Shaping a minibinder against an HK97 gp10 family phage protein

The target is an HK97 gp10 family phage protein from Bacillota: MADGFDFSEMEEFTRQLMDLAVQRMPRESKKFLRDEGNKLKKDTKAKAKQKVKKDKGIYQKSIKRGKVYKFNGNQLSIRTYSNAPHAHLIEHGHRIIGKDGSEHGFKQGEHVFEDSVREFHDKFISDVEDFVDEMLEQGLR

The starting design is an 86-residue minibinder: MSLELLKRINRRLGEKFRPVKEKDGEAYRYFLVVNENGEIKLFILLARPYYDKKKGVLEDTIKIEEAEPNEEIKELVKEVIKEEEK

Here is the predicted structure of the unmutated complex.
Amino acid sequence: MADGFDFSEMEEFTRQLMDLAVQRMPRESKKFLRDEGNKLKKDTKAKAKQKVKKDKGIYQKSIKRGKVYKFNGNQLSIRTYSNAPHAHLIEHGHRIIGKDGSEHGFKQGEHVFEDSVREFHDKFISDVEDFVDEMLEQGLR
Amino acid sequence: MSLELLKRINRRLGEKFRPVKEKDGEAYRYFLVVNENGEIKLFILLARPYYDKKKGVLEDTIKIEEAEPNEEIKELVKEVIKEEEK
């Protein structure tokens, strides 16, 4: 009684969602994550361009999207990263050292990545919810 | 059952149980799946967009897995169904 909520019309949906998690996940979820990774990369590059202006665009151009990857279980991930050698200094800041070795202050980090993901977070979550809603509404192919 | 009822249940679940944890950035727990004539099957979709400071990368992660519904979830589903029948 208390353990039974049975929705036979949704049994098909349950099988389709299991198929998504086990059999179709590599295709539909990979495409979704690639699209989201492109959005995050685009936002991150735009923020880099706004915040890091005097390096001839080297940092902005260094920002890349990785491939979708998967590990234990049904977890899928995609990365946005920078291959610039000084990316860490840009993000977190660095000491300003004079020619005599004395410290002349601290250059604050630009926080390009931290701000980008913070600003992207709600959009990504909403997109995931929309992805699930779309699957529910249209069914799986 | 209608697709509209299913979407309504999912919205109510997402609204009530959405913001569960914020350690290590923002982690969502999102529950989805109802079997109208069978049993309730709970699926959790976890979405974790965060900055990994050690690796210097942004991660967008999704994970979908089956879980057991607790009593709050069961009651919410029953409540939404009763609202539709009226």
């Amino acid at each position: 009684m208390a353990d039974g909520f049975d929705f036979s019309e949704m049994e098909e949906f349950t099988r389709q969602l299991m198929d998504l998690a086990v059999q179709r996940m590599p295709r539909e979820s990979k495409k979704f994550l690639r699209d989201e990774g492109n959005k995050l990369k685009k936002d991150t590059k735009a923020k880099a361009k706004q915040k890091v202006k005097k390096d001839k665009g080297i940092y902005q151009k260094s920002i890349k999207r990785g491939k979708v990857y998967k590990f234990n279980g049904n977890q899928l991930s995609i990365r946005t990263y920078s291959n610039a050698p000084h990316a860490h200094l840009i993000e977190h800041g660095h000491r300003i050292i004079g020619k005599d070795g004395s410290e002349h202050g601290f250059k604050q980090g630009e926080h390009v990545f931290e701000d980008s993901v913070r600003e992207f977070h709600d959009k990504f979550i909403s997109d995931v919810e929309d992805f699930v809603d779309e699957m529910l509404e249209q069914g799986l192919r | 059952m209608s697709l509209e009822l299913l979407k309504r249940i999912n919205r109510r679940l997402g609204e009530k149980f959405r913001p569960v944890k914020e350690k290590d950035g923002e982690a969502y727990r999102y529950f989805l799946v109802v079997n109208e004539n069978g049993e309730i099957k709970l699926f959790i979709l976890l979405a974790r967009p965060y900055y990994d400071k050690k690796k210097g990368v942004l991660e967008d992660t999704i994970k979908i897995e089956e879980a057991e519904p607790n009593e709050e979830i069961k009651e919410l589903v029953k409540e939404v169904i009763k609202e539709e029948e009226k």

The site combines an exposed strand edge with a largely hydrophobic helical surface. The binder's fourth strand pairs with that edge, its Leu58, Asp60 and Ile62 making backbone hydrogen bonds to target Thr80, Ile78 and Leu76. Its third strand lies against target Phe124 and Val128, and its first helix reaches target Leu136 and Glu137. All structures and effects on binding here are computed estimates, not measurements. Each candidate is made by mutating the best design so far.

1. With S2G+N37H+I62A+E66D introduced, predicted affinity falls sharply, and the starting design stays. Binder Ile62 had rested against target Leu33 and Phe124, and binder Asn37 against target Phe7; the other mutated positions had no stable contact. Alanine plausibly leaves a hydrophobic gap, but the model cannot place this candidate reliably, so the cause is uncertain.

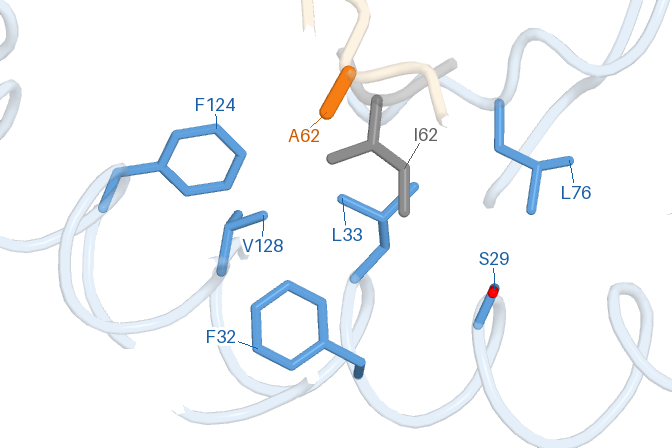
I62A laid onto the earlier pose, with the old side chain gray, the new one orange, and target residues including Leu33, Leu76 and Phe124 blue. The close-ups each come from a single predicted structure, whose polar contacts are dashed; a bond that most other predictions lack is treated as absent in the text.

2. The P49F mutant looks like an improvement in the model and is carried forward. Proline, in the third strand, touched target His121 and Phe124; phenylalanine keeps both and adds Val117. The larger side chain probably fills this hydrophobic patch better, and removing proline may also suit the strand.

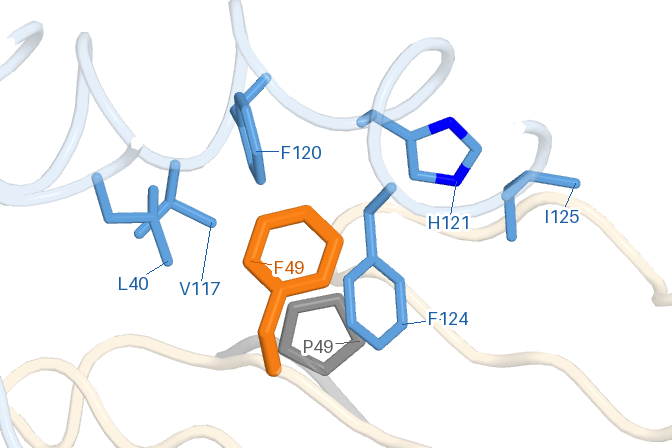
P49F with target Val117, Phe120, His121 and Phe124.

3. Y30F+D60I in the binder greatly strengthens predicted binding, and both mutations are kept. Binder Ile60 preserves the backbone bond to target Ile78 and now meets target Leu33, Glu36, Leu40 and Phe124, mostly oily surroundings that would poorly accommodate aspartate's charge. In the second strand, Phe30 settles against target Ile125, Val128 and Glu129, whereas tyrosine had no lasting contact. The binder also shifts, and either mutation could account for the gain.

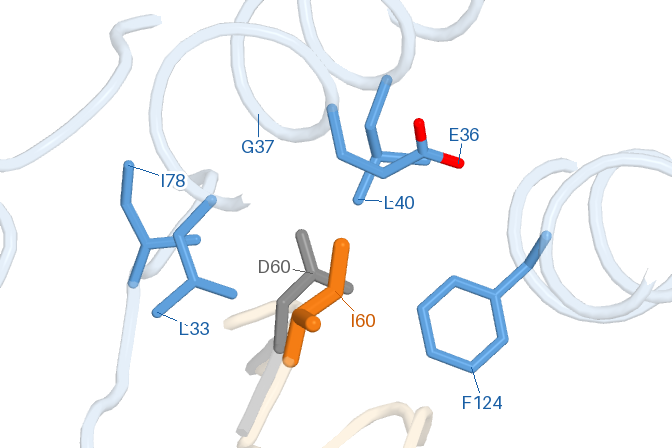
D60I with target Leu33, Glu36, Leu40, Ile78 and Phe124.

4. The binder bearing T61K+A67I is predicted to underperform the best design so far and is dropped. In the fourth strand, Lys61 retains threonine's contact with target Gln75 but loses its hydrogen bond to target Ser77. Loop position 67 stays off the interface. The pose moves, and binder Arg11 loses a salt bridge to target Glu129.

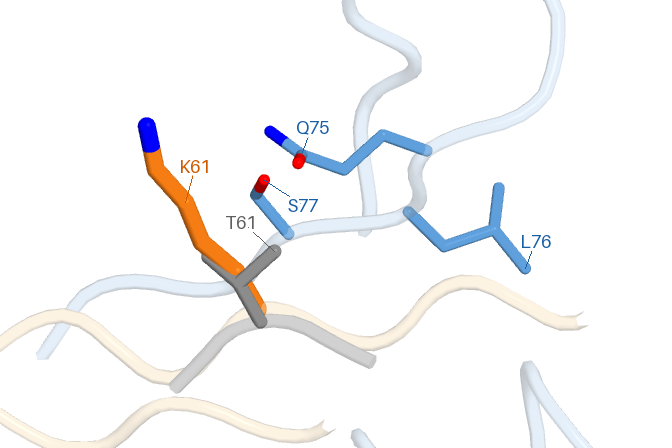
T61K with target Gln75, Leu76 and Ser77.

5. With T61K introduced alone, computed affinity holds about steady, and threonine stays. Lysine only grazes the target around Gln75 and Ser77, so threonine's hydrogen bond appears dispensable. That points to A67I, alone or in combination, as the source of the previous loss.

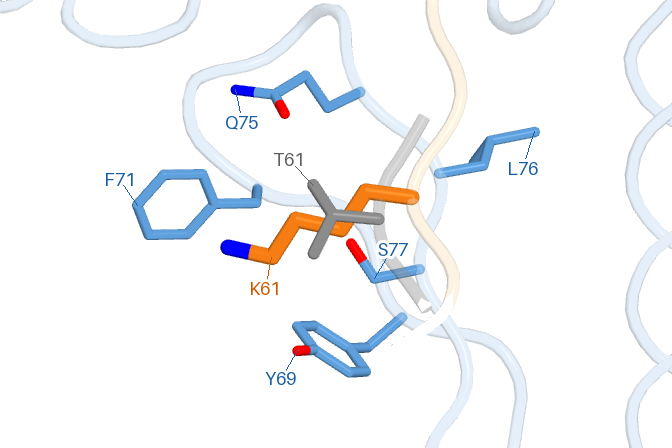
T61K with target Tyr69, Phe71, Gln75, Leu76 and Ser77.

6. The F49Y+V57Q+I62V+I64M mutant looks like a step backward in the prediction and is set aside. Binder Tyr49 hydrogen-bonds to the backbone of target Val117 but gives up target Leu40 and Phe120, which Phe49 reaches in the best design so far. Binder Val62 loses target Phe32, while Gln57 keeps valine's partners and Met64 adds target Met25. Reduced hydrophobic packing may outweigh the additions, though binder Glu59 also loses its salt bridge to target Arg79.

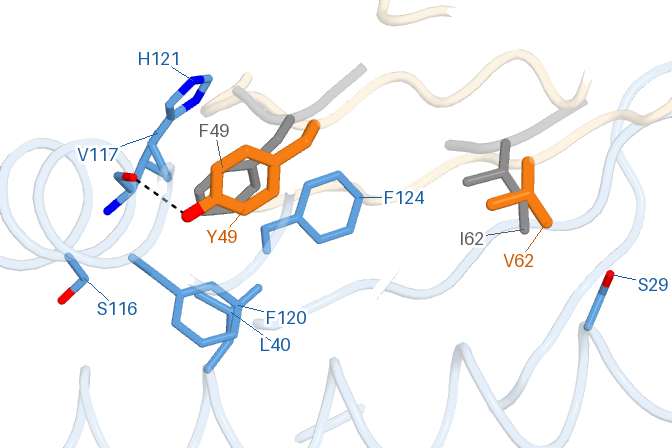
F49Y+I62V with target Ser29, Leu40, Val117, Phe120 and Phe124.

7. Y28H in the binder leaves predicted binding much as it is, so tyrosine remains. Histidine at this second-strand position still lies against target His121 and Ile125, without tyrosine's hydrogen bond to His121. That bond seems to add little, or small changes elsewhere offset its loss.

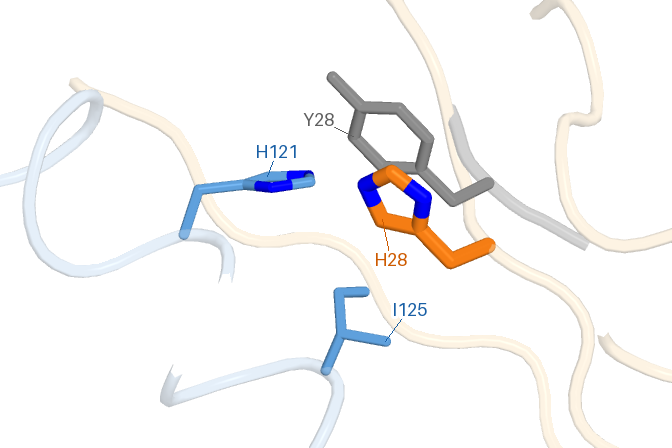
Y28H with target His121 and Ile125.

8. The binder bearing L32Y+L45F+V57N+I62T falls far short of the best design so far in the model and is discarded. Binder Leu32 had nestled against target Val132, Met135 and Leu136; tyrosine holds none of them. Binder Phe45 gains target Met25 and Val132, Asn57 loses target Tyr81, and Thr62 brings a polar group beside target Phe32 and Leu33. The binder's first helix slides from target Leu136 toward Phe13, perhaps because the bulkier rings alter the fit.

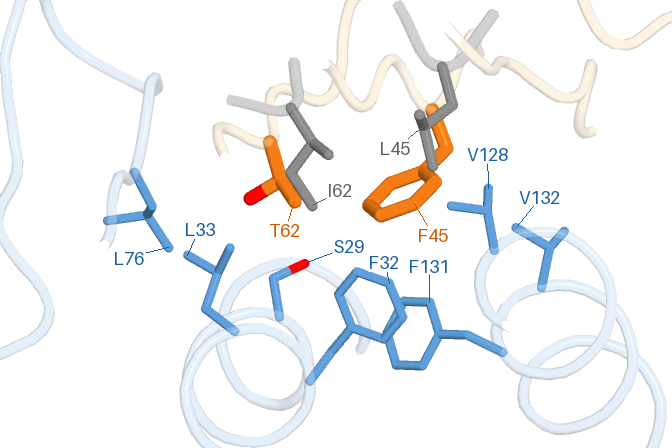
I62T+L45F with target Phe32, Leu33, Val128, Phe131 and Val132.

9. With N35I+I60F+T61W+I62A introduced, expected affinity drops steeply, and nothing is kept. Binder Asn35 only skimmed target Leu140, but positions 60 to 62 lie at the heart of the strand pairing. Crowding at 60 and a cavity at 62 are plausible, although no dependable bound structure emerges to check either idea.

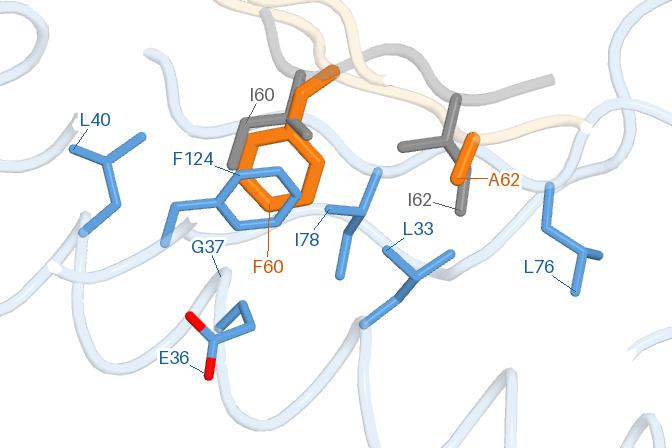
I60F+I62A with target Leu33, Leu40, Leu76, Ile78 and Phe124.

10. The N37K+F49V+I60V+T61S mutant looks like a setback for predicted binding and is not retained. Binder Val49 loses target Leu40 and His121, and Val60 loses target Glu36 and Leu40. Binder Ser61 lacks the hydrogen bond to target Ser77, while position 37 remains unengaged. The pose shifts, and the shorter valines may underfill the space around target Leu40.

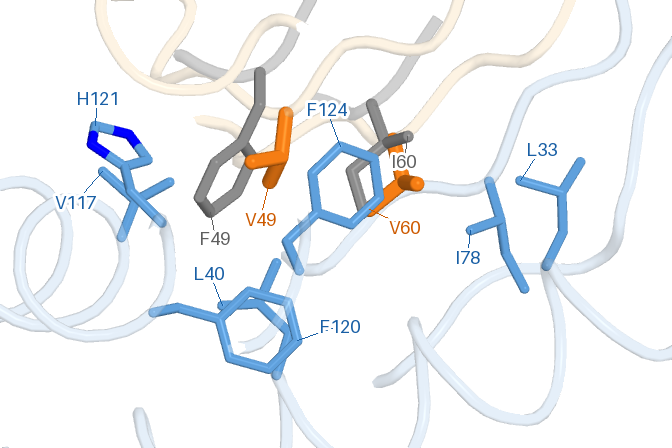
I60V+F49V with target Leu33, Leu40, Val117 and Phe124.

11. F49L+L58I+T61K+K63R in the binder strengthens predicted binding, and the whole set is carried forward. Binder Leu49 holds target Val117, Phe120 and Phe124 while releasing Leu40 and His121, so those contacts are evidently not essential. Binder Ile58 keeps leucine's partners, Lys61 touches target Gln75, and position 63 moves from target Asn74 to Gln75. Elsewhere, binder Phe43 gains target Leu17. These modest changes do not clearly explain the gain.

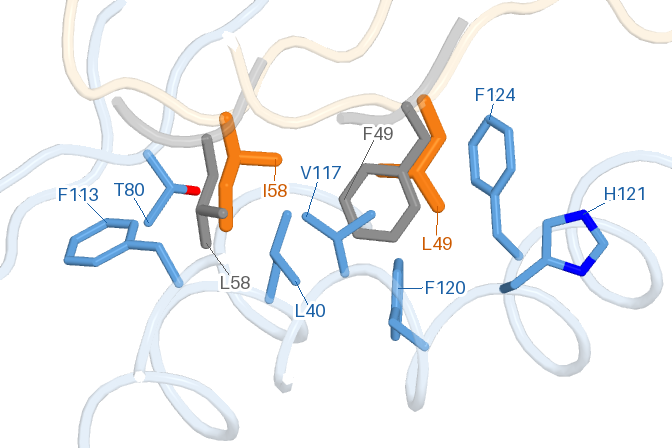
L58I+F49L with target Leu40, Thr80, Phe113, Val117 and Phe124.

12. The binder bearing E66D is computed to underperform the best design so far, so glutamate stays. Shortening this fourth-strand side chain preserves its charge and removes only a glancing contact with target Met18. The contacts offer no convincing explanation.

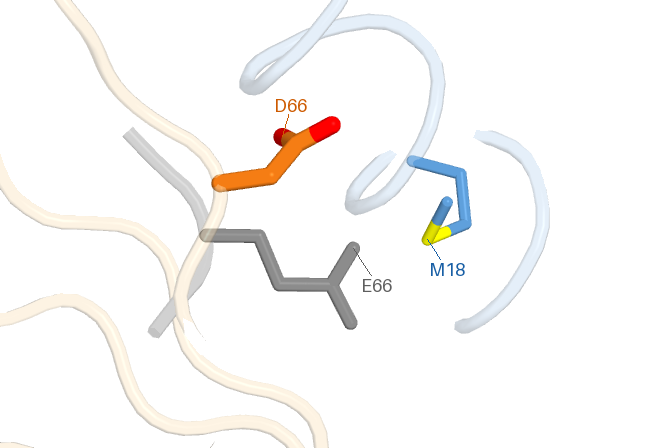
E66D with target Met18.

13. With L6F+F43P introduced, modelled affinity falls a long way, and both are dropped. Binder Phe6 sits against target Met10 and Phe13, where leucine made only faint contact. However, binder Phe43 had covered target Thr14, Leu17 and Met18, and proline scarcely reaches Met18. Proline also lacks a backbone NH and may distort the third strand, making it the likelier culprit.

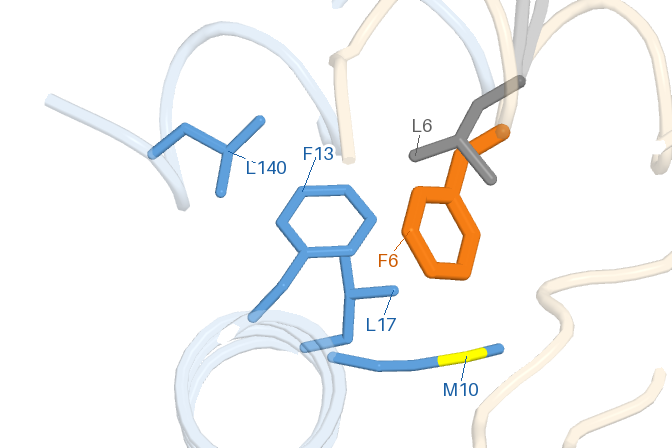
L6F with target Met10, Phe13, Leu17 and Leu140.

14. The M1I+K7Y+Y50E+E59Q mutant looks like a large step backward in the model and is rejected. Binder Tyr7 loses lysine's salt bridge to target Glu137. Binder Gln59 keeps a hydrogen bond to target Tyr69 but loses the salt bridge to target Arg79. In the shifted pose, binder Ile1 finds target Phe13, and Glu50 has no consistent partner. The missing charge pairs are a reasonable, though unisolated, cause.

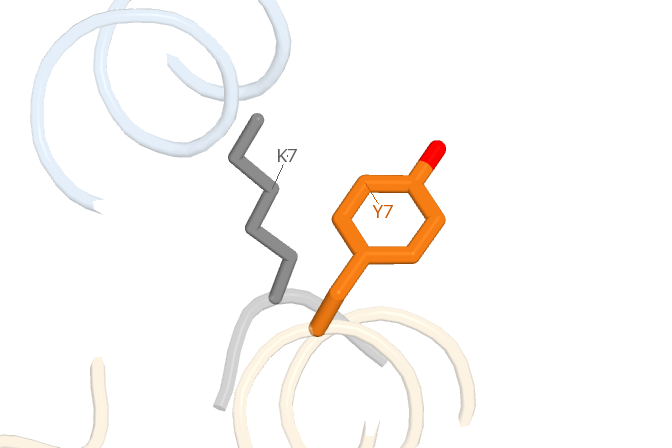
K7Y with the old binder laid onto the new pose and no target residue near enough to draw.

15. L6A+K7A in the binder greatly weakens predicted binding, and neither is kept. Binder Leu6 had brushed target Met10 and Leu140, and Lys7 had engaged target Asp133 and Glu137; the alanines maintain none of this. As the pose shifts, binder Arg11 and Arg18 lose salt bridges to target Asp133 and Glu129, respectively. This stretch probably helps seat the first helix.

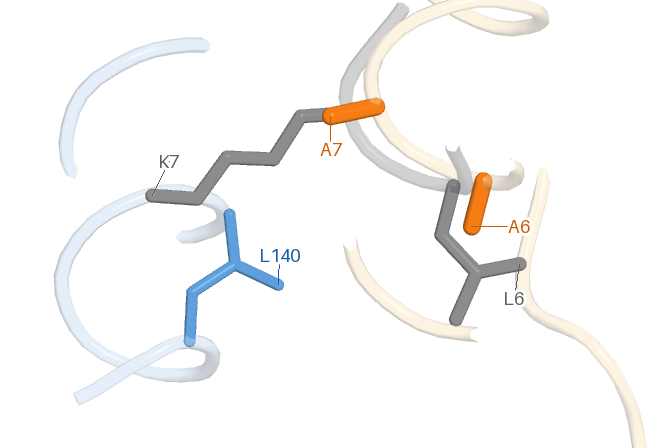
K7A+L6A with target Leu140, the old binder laid onto the new pose.

16. The binder bearing F31M is predicted to trail the best design so far by a wide margin, so phenylalanine stays. Binder Phe31 hardly reached target Val132, and methionine makes no stable contact. Yet binder Leu3 loses target Leu140, and binder Lys7 and Arg11 lose target Asp133. The ring may support the first helix from within the binder's own fold.

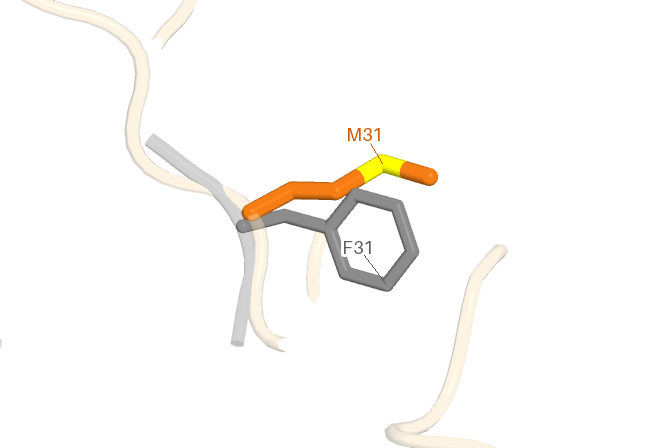
F31M, with no target residue near enough to draw.

17. With L3F+L6T+E36I+R63M introduced, predicted affinity falls heavily, and the candidate is dropped. Binder Leu3 had fitted against target Leu136, Glu137 and Leu140, whereas Phe3 and Thr6 merely graze target Leu140. Binder Ile36 trades a like-charge encounter with target Glu11 for contact with Met18, and position 63 moves from target Gln75 to Asn74. Binder Lys7 also loses packing against target Glu137, suggesting that a loosened first helix outweighs any relief of repulsion.

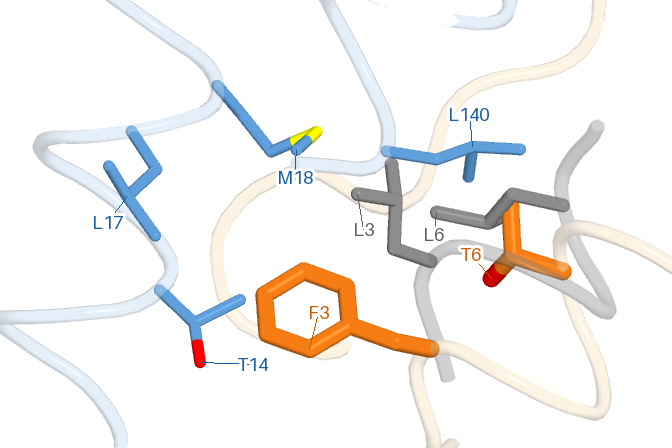
L3F+L6T with target Thr14, Leu17, Met18 and Leu140, the old binder laid onto the new pose.

The best design overall is candidate 11, which carries Y30F+F49L+L58I+D60I+T61K+K63R relative to the start: MSLELLKRINRRLGEKFRPVKEKDGEAYRFFLVVNENGEIKLFILLARLYYDKKKGVIEIKIRIEEAEPNEEIKELVKEVIKEEEK

It is predicted to bind far better than the starting design, and its interface is modelled with confidence.

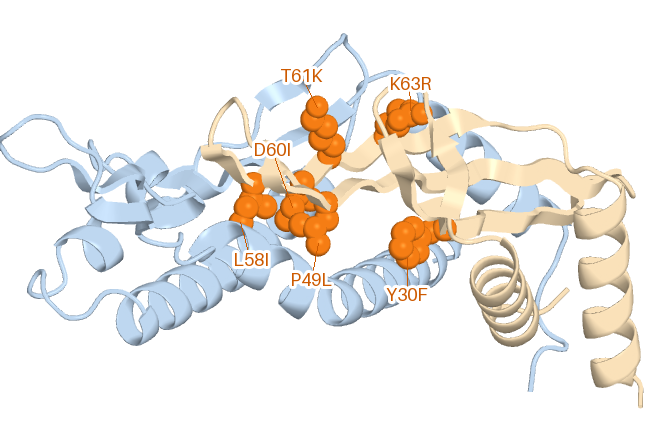
The final complex, with the target pale blue, the binder pale orange, and side chains that differ from the start as orange spheres.

Against this target, the predictions favor a binder strand that pairs with target Leu76, Ile78 and Thr80 and presents substantial aliphatic side chains at binder positions 58, 60 and 62, all isoleucine in the best design. They favor leucine or phenylalanine at binder position 49, facing target Val117 and Phe124. Binder Phe30, Leu32, Phe43 and Leu45 extend the hydrophobic surface across the target's helices, and binder Tyr51 hydrogen-bonds to target His92.

Around that core, the favored pattern is complementary charge: binder Lys7, Arg11 and Arg18 face the acidic target stretch from Glu129 to Glu137, and binder Glu59 faces target Arg79. Binder Leu3 rests at the end of that acidic stretch. Binder position 28 tolerates histidine and 61 tolerates lysine, while Phe31 and Glu66 are worth keeping despite their slight contact with the target.

The predictions argue against small or polar residues at binder position 62, proline in the third strand, extra bulk at 32 or 60, and removal of Lys7. Most of these warnings come from candidates with several mutations, so each is less certain than a result from a single change.